# Nanobody mutations against a bacterial SnoaL-like polyketide cyclase

The target, a SnoaL-like polyketide cyclase: MSAFQNATEFFHACESGRGWEACRGFAEHDAGFDSQATALTDISTLEAYTHWMHDIIHGPLSGSQYELNEATYDNENNTAIFFGTFFGVHSGEGGPIAPTGKKCASHYVYVMRLSDEGKITHMTKIWNDGWALAELGWV

The starting nanobody, numbered sequentially rather than by an antibody scheme: DVQLQASGGGSVQAGGSLRLSCVASQNLSSFFSVGWYRQVPGSQRERVALIGGSYTEYAGSVEGRFTISRDNAKNSIYLQMNNLKPEDSAVYYCRAFFVEEYWGQGTQVTVSS

This is the structural model for those sequences.
Amino acid sequence: MSAFQNATEFFHACESGRGWEACRGFAEHDAGFDSQATALTDISTLEAYTHWMHDIIHGPLSGSQYELNEATYDNENNTAIFFGTFFGVHSGEGGPIAPTGKKCASHYVYVMRLSDEGKITHMTKIWNDGWALAELGWV
Amino acid sequence: DVQLQASGGGSVQAGGSLRLSCVASQNLSSFFSVGWYRQVPGSQRERVALIGGSYTEYAGSVEGRFTISRDNAKNSIYLQMNNLKPEDSAVYYCRAFFVEEYWGQGTQVTVSS
Repeated sequence: MSAFQNATEFFHACESGRGWEACRGFAEHDAGFDSQATALTDISTLEAYTHWMHDIIHGPLSGSQYELNEATYDNENNTAIFFGTFFGVHSGEGGPIAPTGKKCASHYVYVMRLSDEGKITHMTKIWNDGWALAELGWV
Repeated sequence: DVQLQASGGGSVQAGGSLRLSCVASQNLSSFFSVGWYRQVPGSQRERVALIGGSYTEYAGSVEGRFTISRDNAKNSIYLQMNNLKPEDSAVYYCRAFFVEEYWGQGTQVTVSS
């Protein structure tokens, strides 16, 4: 499986909320994570991020969907870039407030660095969390 | 507004154990990132342990010795501190975070050799 195919499989497993066990085969065990989005500033590992996605999809935003809008791979730098849209619906418990039924359509970008063996070593998320959280009424 | 109250600090000999508790004034959903930080005078606060909904992270210096847990029914966060060393001496603060951060009052931990 190519590095790009490996990264694409990770993207779908992560965005489906399948958690780290479904994602770990595509990544280094100690893969890093970062984002400038305020909601994600405490998360520093890819594993922790996949748990965060699992928790939000199976809790407050249950019934949400996603779309992969664009994907590309930079062979020179072993880097995959994914532009996606998350269609959130606040239908579940576990959020900052009781369920409201509000929806959001939130753009994001994943930048994934891969090893020569095709495993993810780091992911950066570019995300306007302020927009998404406001649409959901969480802020 | 979330208010946090930390307790459980004290003096202990090296090798001993302490359990810190932090009670929140309201229910903290599992979506909040909650954790313990410590500070020695003249230094910046450093993260000791973090617990999210279904994940934990520890500073390397405490891994294997400290365990963070949360009891959402009691609005409480705990830090079990085993095999304490003099370098663990610090003021310990609990923190809760979702978009904004909230800090508890510190509780002093002193470990004598």

All structures and mutation effects described here come from computational prediction, not from measurement.

## p.Ser33Val and p.Leu50Gln

What happens when the nanobody takes p.Ser33Val in CDR1 and p.Leu50Gln in CDR2?

The mutant scores far below the starting design, which remains the template. Both original residues meet the target's Asp42, Ser33 through a hydrogen bond and Leu50 through packing. The mutant has no reliable placement on the target. Valine lacks serine's hydroxyl, a plausible cost, though either mutation could be responsible.

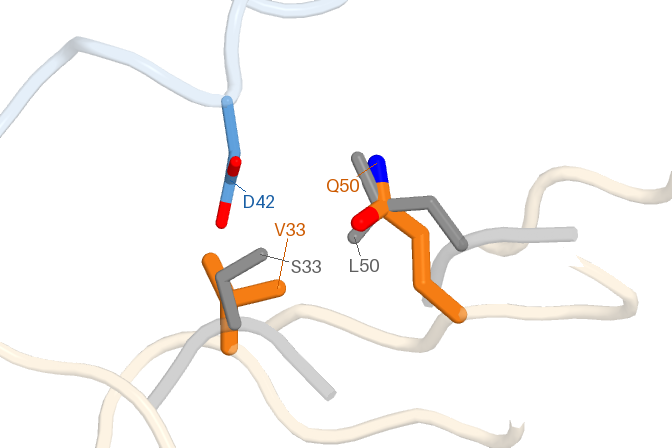
p.Ser33Val and p.Leu50Gln beside target Asp42, with old side chains in gray, new ones in orange and target residues in blue. Each close-up shows one of several predicted models, with close polar atoms joined by dashes; the discussion ignores those that don't recur across predictions.

## p.Gly52Met and p.Phe98Trp

How do larger side chains fare, with p.Gly52Met in CDR2 and p.Phe98Trp in CDR3?

The modelled interface improves greatly, and this mutant becomes the template. Gly52 had no consistent contact, whereas Met52 lies against the target's Ile43, Ala48 and Trp52, a nonpolar patch suited to a flexible, greasy chain. Trp98 keeps phenylalanine's contacts with target Pro96 and Trp138, adds Ile56 and Gly95, and hydrogen-bonds to the Gly94 backbone. The nanobody also shifts: its Phe31 disengages while its Phe32 meets target Trp52 and Asp55. Both mutations may contribute.

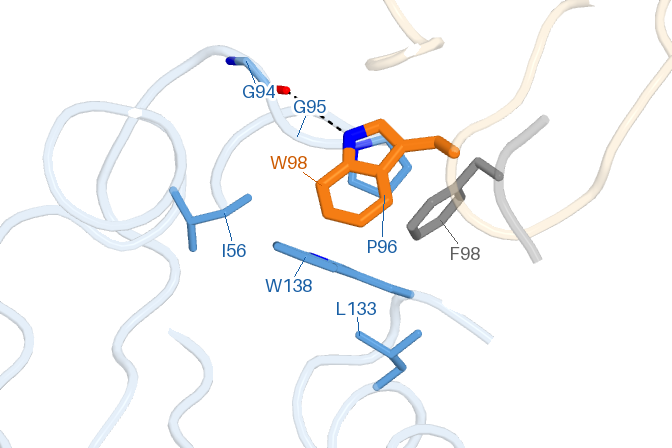
p.Phe98Trp with target Ile56, Gly94, Gly95, Pro96, Leu133 and Trp138.

## p.Ser29Trp, p.Ser54Phe and p.Phe97Trp

What about a bulky aromatic in each CDR, through p.Ser29Trp, p.Ser54Phe and p.Phe97Trp?

The combination is predicted to be very harmful and is dropped. In the template, Ser29 has no steady partner, Ser54 hydrogen-bonds to target Asp55, and Phe97 rests on target Ala39 and Thr41. Phenylalanine at 54 cannot make the side-chain bond, and the larger rings may crowd the interface, but the mutant's position is too uncertain to tell.

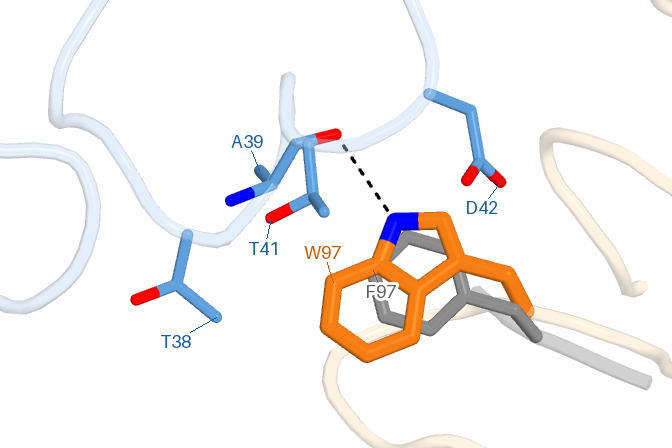
p.Phe97Trp near target Thr38, Ala39, Thr41 and Asp42.

## p.Leu50Arg, p.Tyr55Arg and p.Glu57Ser

How does CDR2 respond to the added positive charge of p.Leu50Arg, p.Tyr55Arg and p.Glu57Ser?

This mutant ranks far lower, so the template stays. Leu50 sits against target Asp42, Tyr55 against target Glu47, Ala48 and His51, and Glu57 only grazes the surface. Arginines might seem to suit the nearby acids, yet no dependable complex emerges. The lost packing may matter more than any attraction between charges.

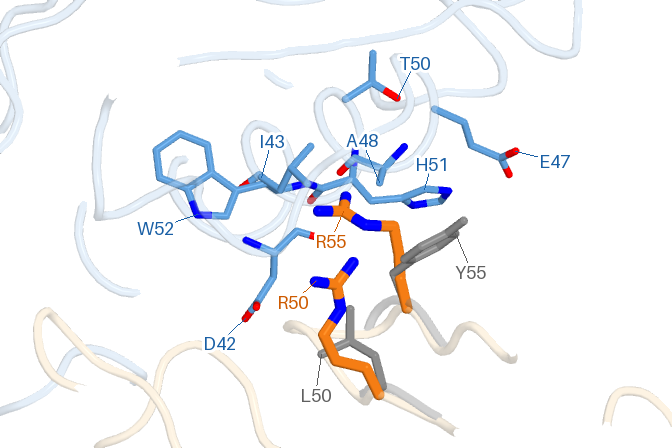
p.Tyr55Arg and p.Leu50Arg, laid onto the template's pose, near target Asp42, Glu47, Ala48 and His51.

## p.Val34Met, p.Met52Phe and p.Trp98Phe

What follows from p.Val34Met in CDR1 combined with p.Met52Phe and the reversion p.Trp98Phe?

Together they are predicted to be harmless, with no real gain, and the template is retained. Nanobody position 34 makes no steady contact either way. Phe52 covers methionine's patch plus target His51, while Phe98 keeps target Pro96 and Trp138 but gives up Ile56, Gly95 and the Gly94 hydrogen bond. The nanobody's Phe31 returns to the interface as Phe32 leaves, so gains and losses may cancel.

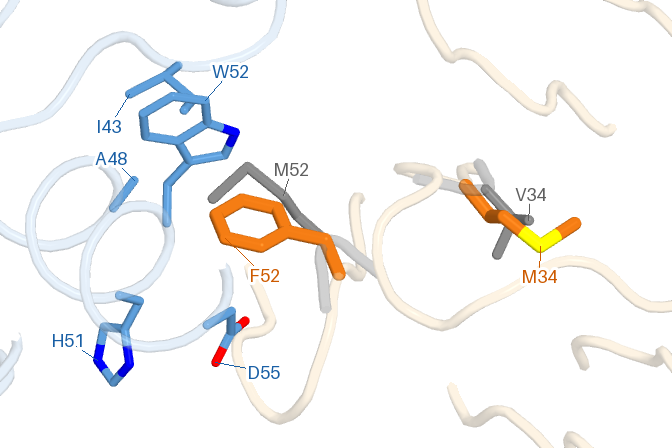
p.Met52Phe and p.Val34Met, with target Ile43, Ala48, His51, Trp52 and Asp55.

## p.Ser30Ile and p.Phe97Gly

Where does pairing p.Ser30Ile in CDR1 with p.Phe97Gly in CDR3 lead?

The modelled interaction gets weaker, and the pair is set aside. Ser30 only brushed the target, whereas Ile30 nestles against its Asp55, Pro60 and Gly94, with a backbone-to-backbone hydrogen bond to Gly94. Glycine at 97, however, forfeits the ring's packing on target Ala39 and Thr41. The nanobody shifts, and its framework Arg47 loses a hydrogen bond to the target's Asp42 backbone. The missing ring may outweigh the new contacts.

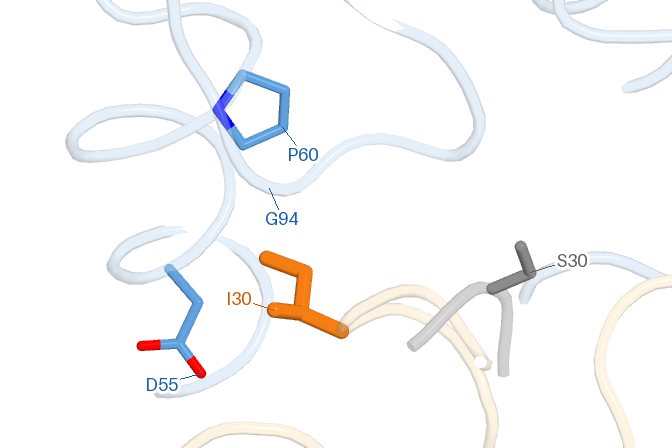
p.Ser30Ile with target Asp55, Pro60 and Gly94, the old binder laid onto the new pose.

## p.Ser29Asp and p.Tyr55Phe

What is the effect of p.Ser29Asp in CDR1 alongside p.Tyr55Phe in CDR2?

The mutant scores far below the template and is discarded, with no trustworthy arrangement of the two proteins. Phe55 retains the ring that lay against target Glu47, Ala48 and His51, losing only the hydroxyl. Asp29 puts a charge where serine had no steady contact. The template's contacts do not explain so large a drop.

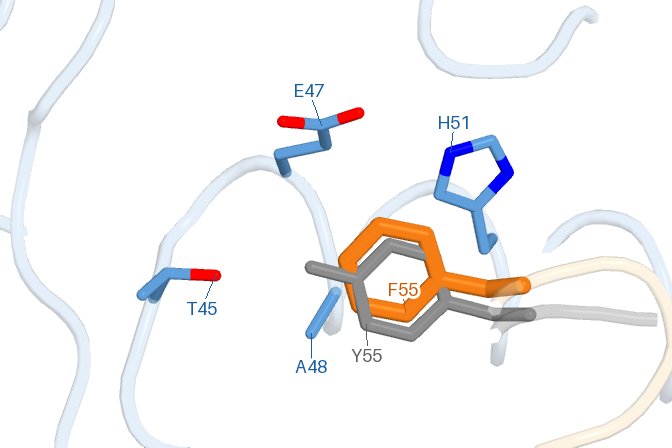
p.Tyr55Phe near target Thr45, Glu47, Ala48 and His51.

## p.Ser30Ile, p.Phe31Leu and p.Gly53Lys

How does p.Ser30Ile do in the company of p.Phe31Leu in CDR1 and p.Gly53Lys in CDR2?

The trio is predicted to be helpful and forms the new template. Ile30 again meets target Asp55, Pro60 and Gly94, backbone bond included. Where Phe31 had no steady contact, the smaller Leu31 fits against the target's hydrophobic Ile56, Pro96 and Trp138. Lys53 leans on target Asp55, which glycine scarcely reached; their charges are complementary, though no salt bridge appears.

The nanobody shifts and again loses its Arg47 bond, along with its Phe32 contacts. This result suggests that Gly97 was the liability in the earlier Ile30 mutant, without isolating any one mutation's benefit.

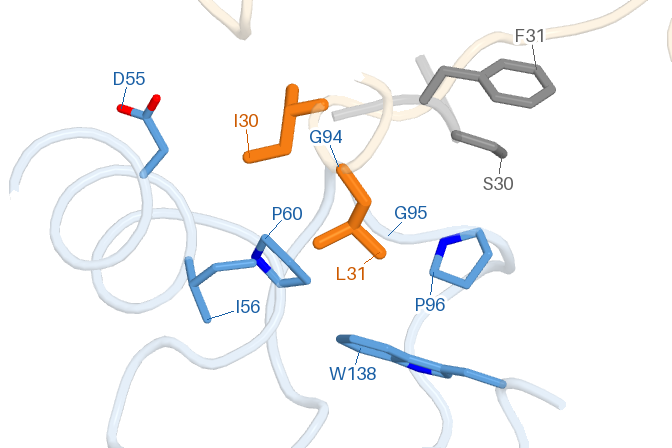
p.Ser30Ile and p.Phe31Leu with target Asp55, Ile56, Pro60, Gly94, Pro96 and Trp138, the old binder laid onto the new pose.

## p.Ser33Phe and p.Glu57Asp

What comes of a ring in CDR1, p.Ser33Phe, and a shorter acid in CDR2, p.Glu57Asp?

The modelled interface deteriorates, and neither is kept. Phe33 touches target Asp42, Ile43 and Trp52 but sacrifices serine's hydrogen bond to Asp42. The nanobody's Met52 loses target Ile43 and Ala48, as though the ring competes for that space. Asp57 also lacks glutamate's hydrogen bond to target Thr45, perhaps because it is too short.

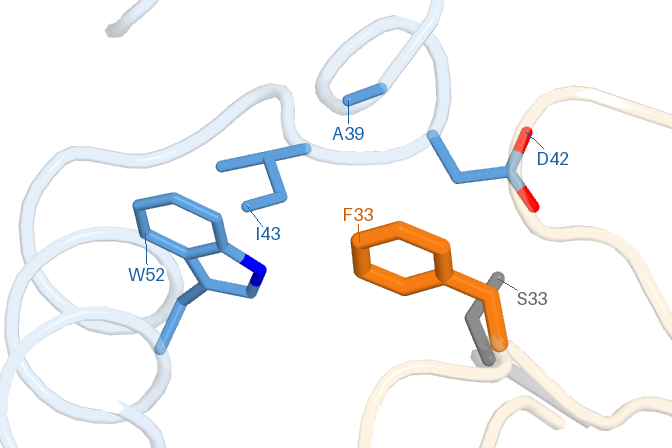
p.Ser33Phe with target Ala39, Asp42, Ile43 and Trp52.

## p.Ile30Leu and p.Tyr55Ile

How do the aliphatic replacements p.Ile30Leu and p.Tyr55Ile compare with the template?

They rank far lower and are not carried forward. Leu30 preserves the backbone bond to target Gly94 but loses isoleucine's packing there and on Asp55 and Pro60. Ile55 still touches target Ala48 and His51 but not Glu47. The nanobody's Leu31 and Met52 shed contacts too, despite new hydrogen bonds from Ser54 to target Asp55. Shape appears to matter here as well as hydrophobicity.

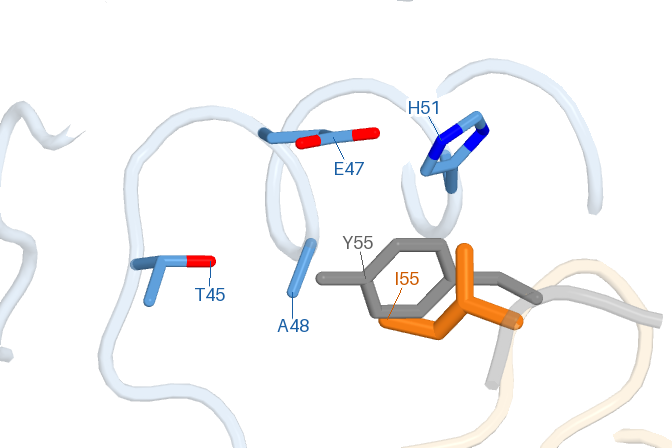
p.Tyr55Ile with target Thr45, Glu47, Ala48 and His51.

## p.Leu31Tyr and p.Leu50Gly

What if one leucine grows and another shrinks, as in p.Leu31Tyr and p.Leu50Gly?

The prediction is strongly harmful, leaving the template in place and the mutant without a convincing fit. Tyrosine may be too large or polar for Leu31's niche among target Ile56, Pro96 and Trp138. Leu50 only skims target Asp42 in this template, but glycine could loosen the start of CDR2.

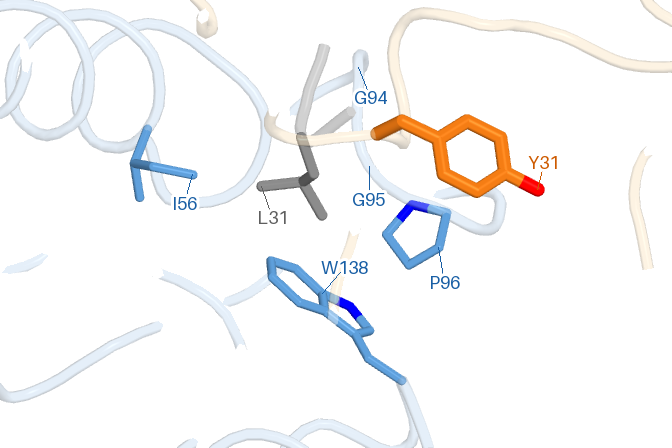
p.Leu31Tyr, laid onto the template's pose, near target Ile56, Gly94, Gly95, Pro96 and Trp138.

## p.Met52Val, p.Tyr55Arg and p.Glu57Gln

What does remodelling CDR2 with p.Met52Val, p.Tyr55Arg and p.Glu57Gln achieve?

The mutant scores far below the template, which stands. No credible pose shows what the new residues touch. Valine is probably too short to span target Ile43, Ala48, His51 and Trp52 as Met52 does. Arginine again removes the ring at nanobody position 55, and glutamine neutralizes the acid that hydrogen-bonds to target Thr45.

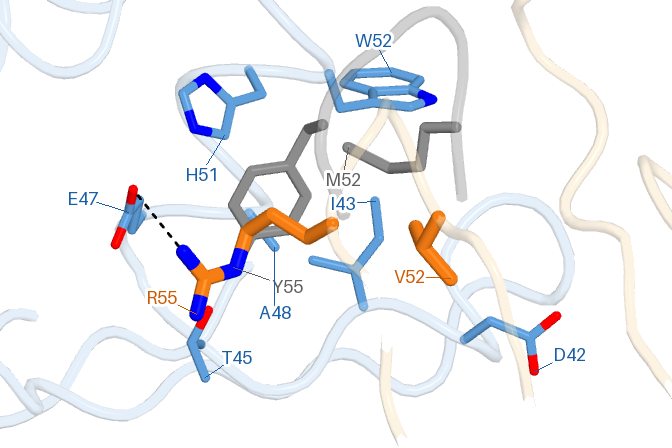
p.Tyr55Arg and p.Met52Val near target Ile43, Glu47, Ala48, His51 and Trp52.

## p.Tyr55Met and p.Arg95Val

How does the nanobody fare with p.Tyr55Met in CDR2 and p.Arg95Val in CDR3?

It ranks far lower, and both mutations are dropped. Valine cannot reproduce Arg95's salt bridge to target Asp42, and methionine lacks the flat face that Tyr55 presents to target Glu47, Ala48 and His51. Either loss could explain why the mutant's placement becomes uncertain.

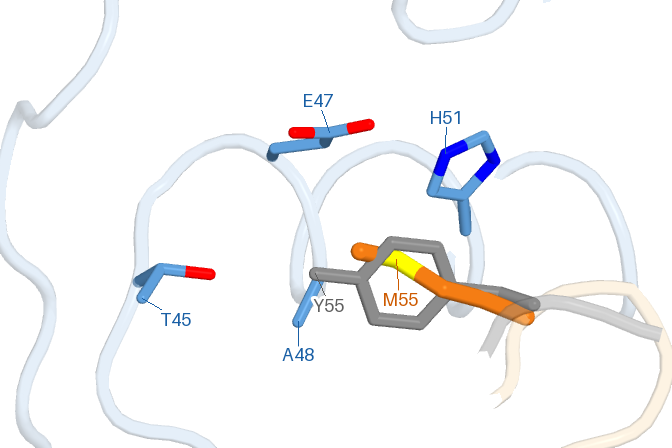
p.Tyr55Met near target Thr45, Glu47, Ala48 and His51.

## p.Tyr55Gln and p.Phe97Ser

What happens when two rings give way to polar groups in p.Tyr55Gln and p.Phe97Ser?

The modelled interaction gets much weaker, so the template is unchanged. Gln55 touches and hydrogen-bonds to target His51 but abandons Glu47 and Ala48. Ser97 loses phenylalanine's contact with target Thr41 and merely brushes Asp42. The nanobody's Met52 also slips off target Ile43 and Ala48. The new hydrogen bond seems a poor trade for this packing.

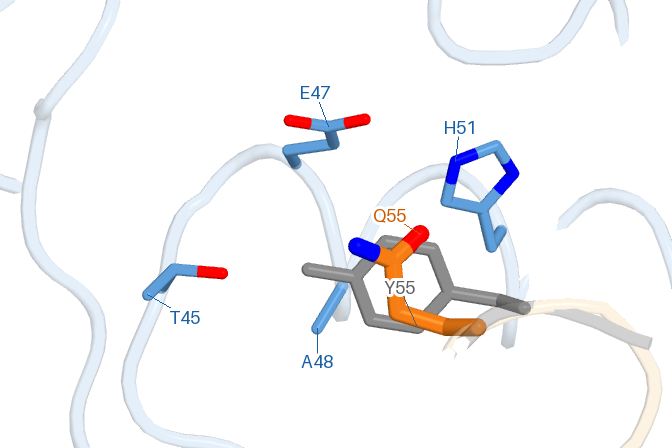
p.Tyr55Gln with target Thr45, Glu47, Ala48 and His51.

## p.Met52Trp and p.Trp98Val

What results from moving tryptophan from CDR3 to CDR2, through p.Met52Trp and p.Trp98Val?

The modelled interface deteriorates sharply, and the mutant is not adopted. The nanobody's new Trp52 touches target Asp42 and Ile43 but leaves Ala48, His51 and the target's own Trp52. Since phenylalanine covered that patch, the double ring may be too large. Val98 has no steady contact where tryptophan met target Pro96, Leu133 and Trp138, and the nanobody's Ile30 and Leu31 lose packing as well.

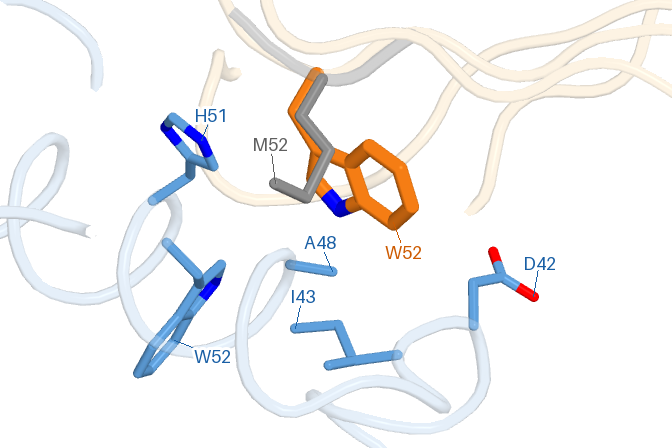
p.Met52Trp with target Asp42, Ile43, Ala48, His51 and Trp52.

## p.Ser54Thr and p.Val99Leu

What does an extra carbon apiece do, with p.Ser54Thr in CDR2 and p.Val99Leu in CDR3?

This mutant ranks higher and replaces the template. Neither serine in this template nor threonine makes a steady contact from position 54. Val99 only grazed the target, whereas the longer Leu99 settles against its Thr38, Ala39 and Leu133, and nearby Phe97 picks up target Asp42. Leucine's reach is the likelier explanation, although it is not tested alone.

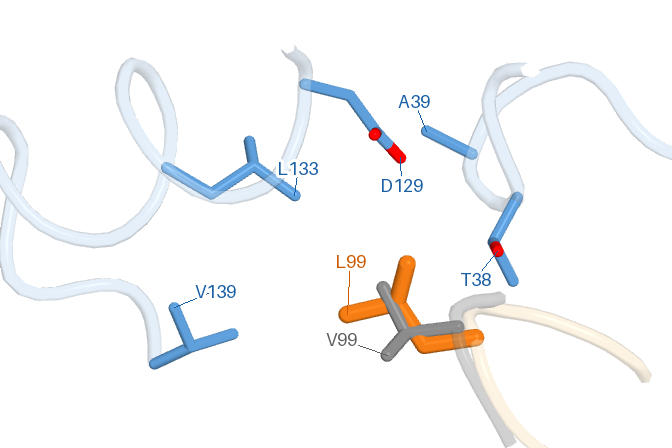
p.Val99Leu with target Thr38, Ala39, Asp129, Leu133 and Val139.

## The final design

Which design ranks highest overall?

It is this last template, which scores far above the start and has a confidently predicted interface. It carries p.Ser30Ile, p.Phe31Leu, p.Gly52Met, p.Gly53Lys, p.Ser54Thr, p.Phe98Trp and p.Val99Leu.

Its sequence is: DVQLQASGGGSVQAGGSLRLSCVASQNLSILFSVGWYRQVPGSQRERVALIMKTYTEYAGSVEGRFTISRDNAKNSIYLQMNNLKPEDSAVYYCRAFWLEEYWGQGTQVTVSS

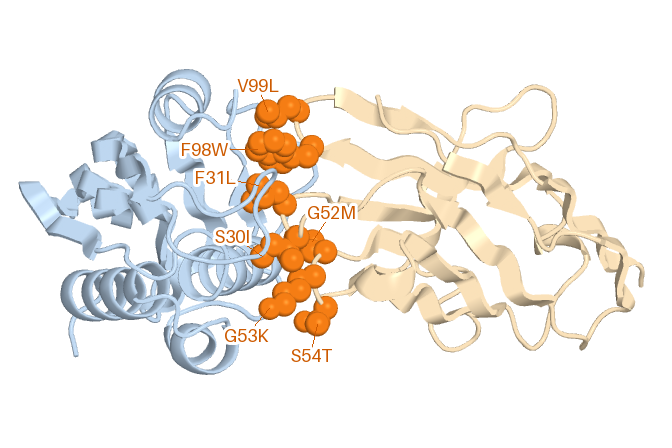
The final complex, with the target in pale blue, the nanobody in pale orange and side chains that differ from the start as orange spheres.

## What the target wants

What do the predictions favor in a binder?

They favor well-fitted hydrophobic side chains across all three CDRs. In CDR1, Ile30 meets target Pro60 and Gly94, and Leu31 meets target Ile56, Pro96 and Trp138. In CDR2, methionine or perhaps phenylalanine at 52 covers target Ile43, Ala48, His51 and Trp52. In CDR3, Phe97 lies by target Thr41, an aromatic at 98 by Pro96 and Trp138, and Leu99 by Thr38, Ala39 and Leu133.

The predictions also favor keeping polar partners for target Asp42: a hydrogen bond from Ser33 and a salt bridge from Arg95, with Leu50 alongside. Lys53 is compatible with target Asp55. Tyr55 belongs against target Glu47, Ala48 and His51, as every mutant that replaces it ranks far lower.

The changes to avoid are replacing nanobody Tyr55, removing the Asp42 partners, stripping the rings from 97 or 98, and putting valine or tryptophan at 52. Every mutant combines several mutations, so these preferences are inferences, and real binding remains untested.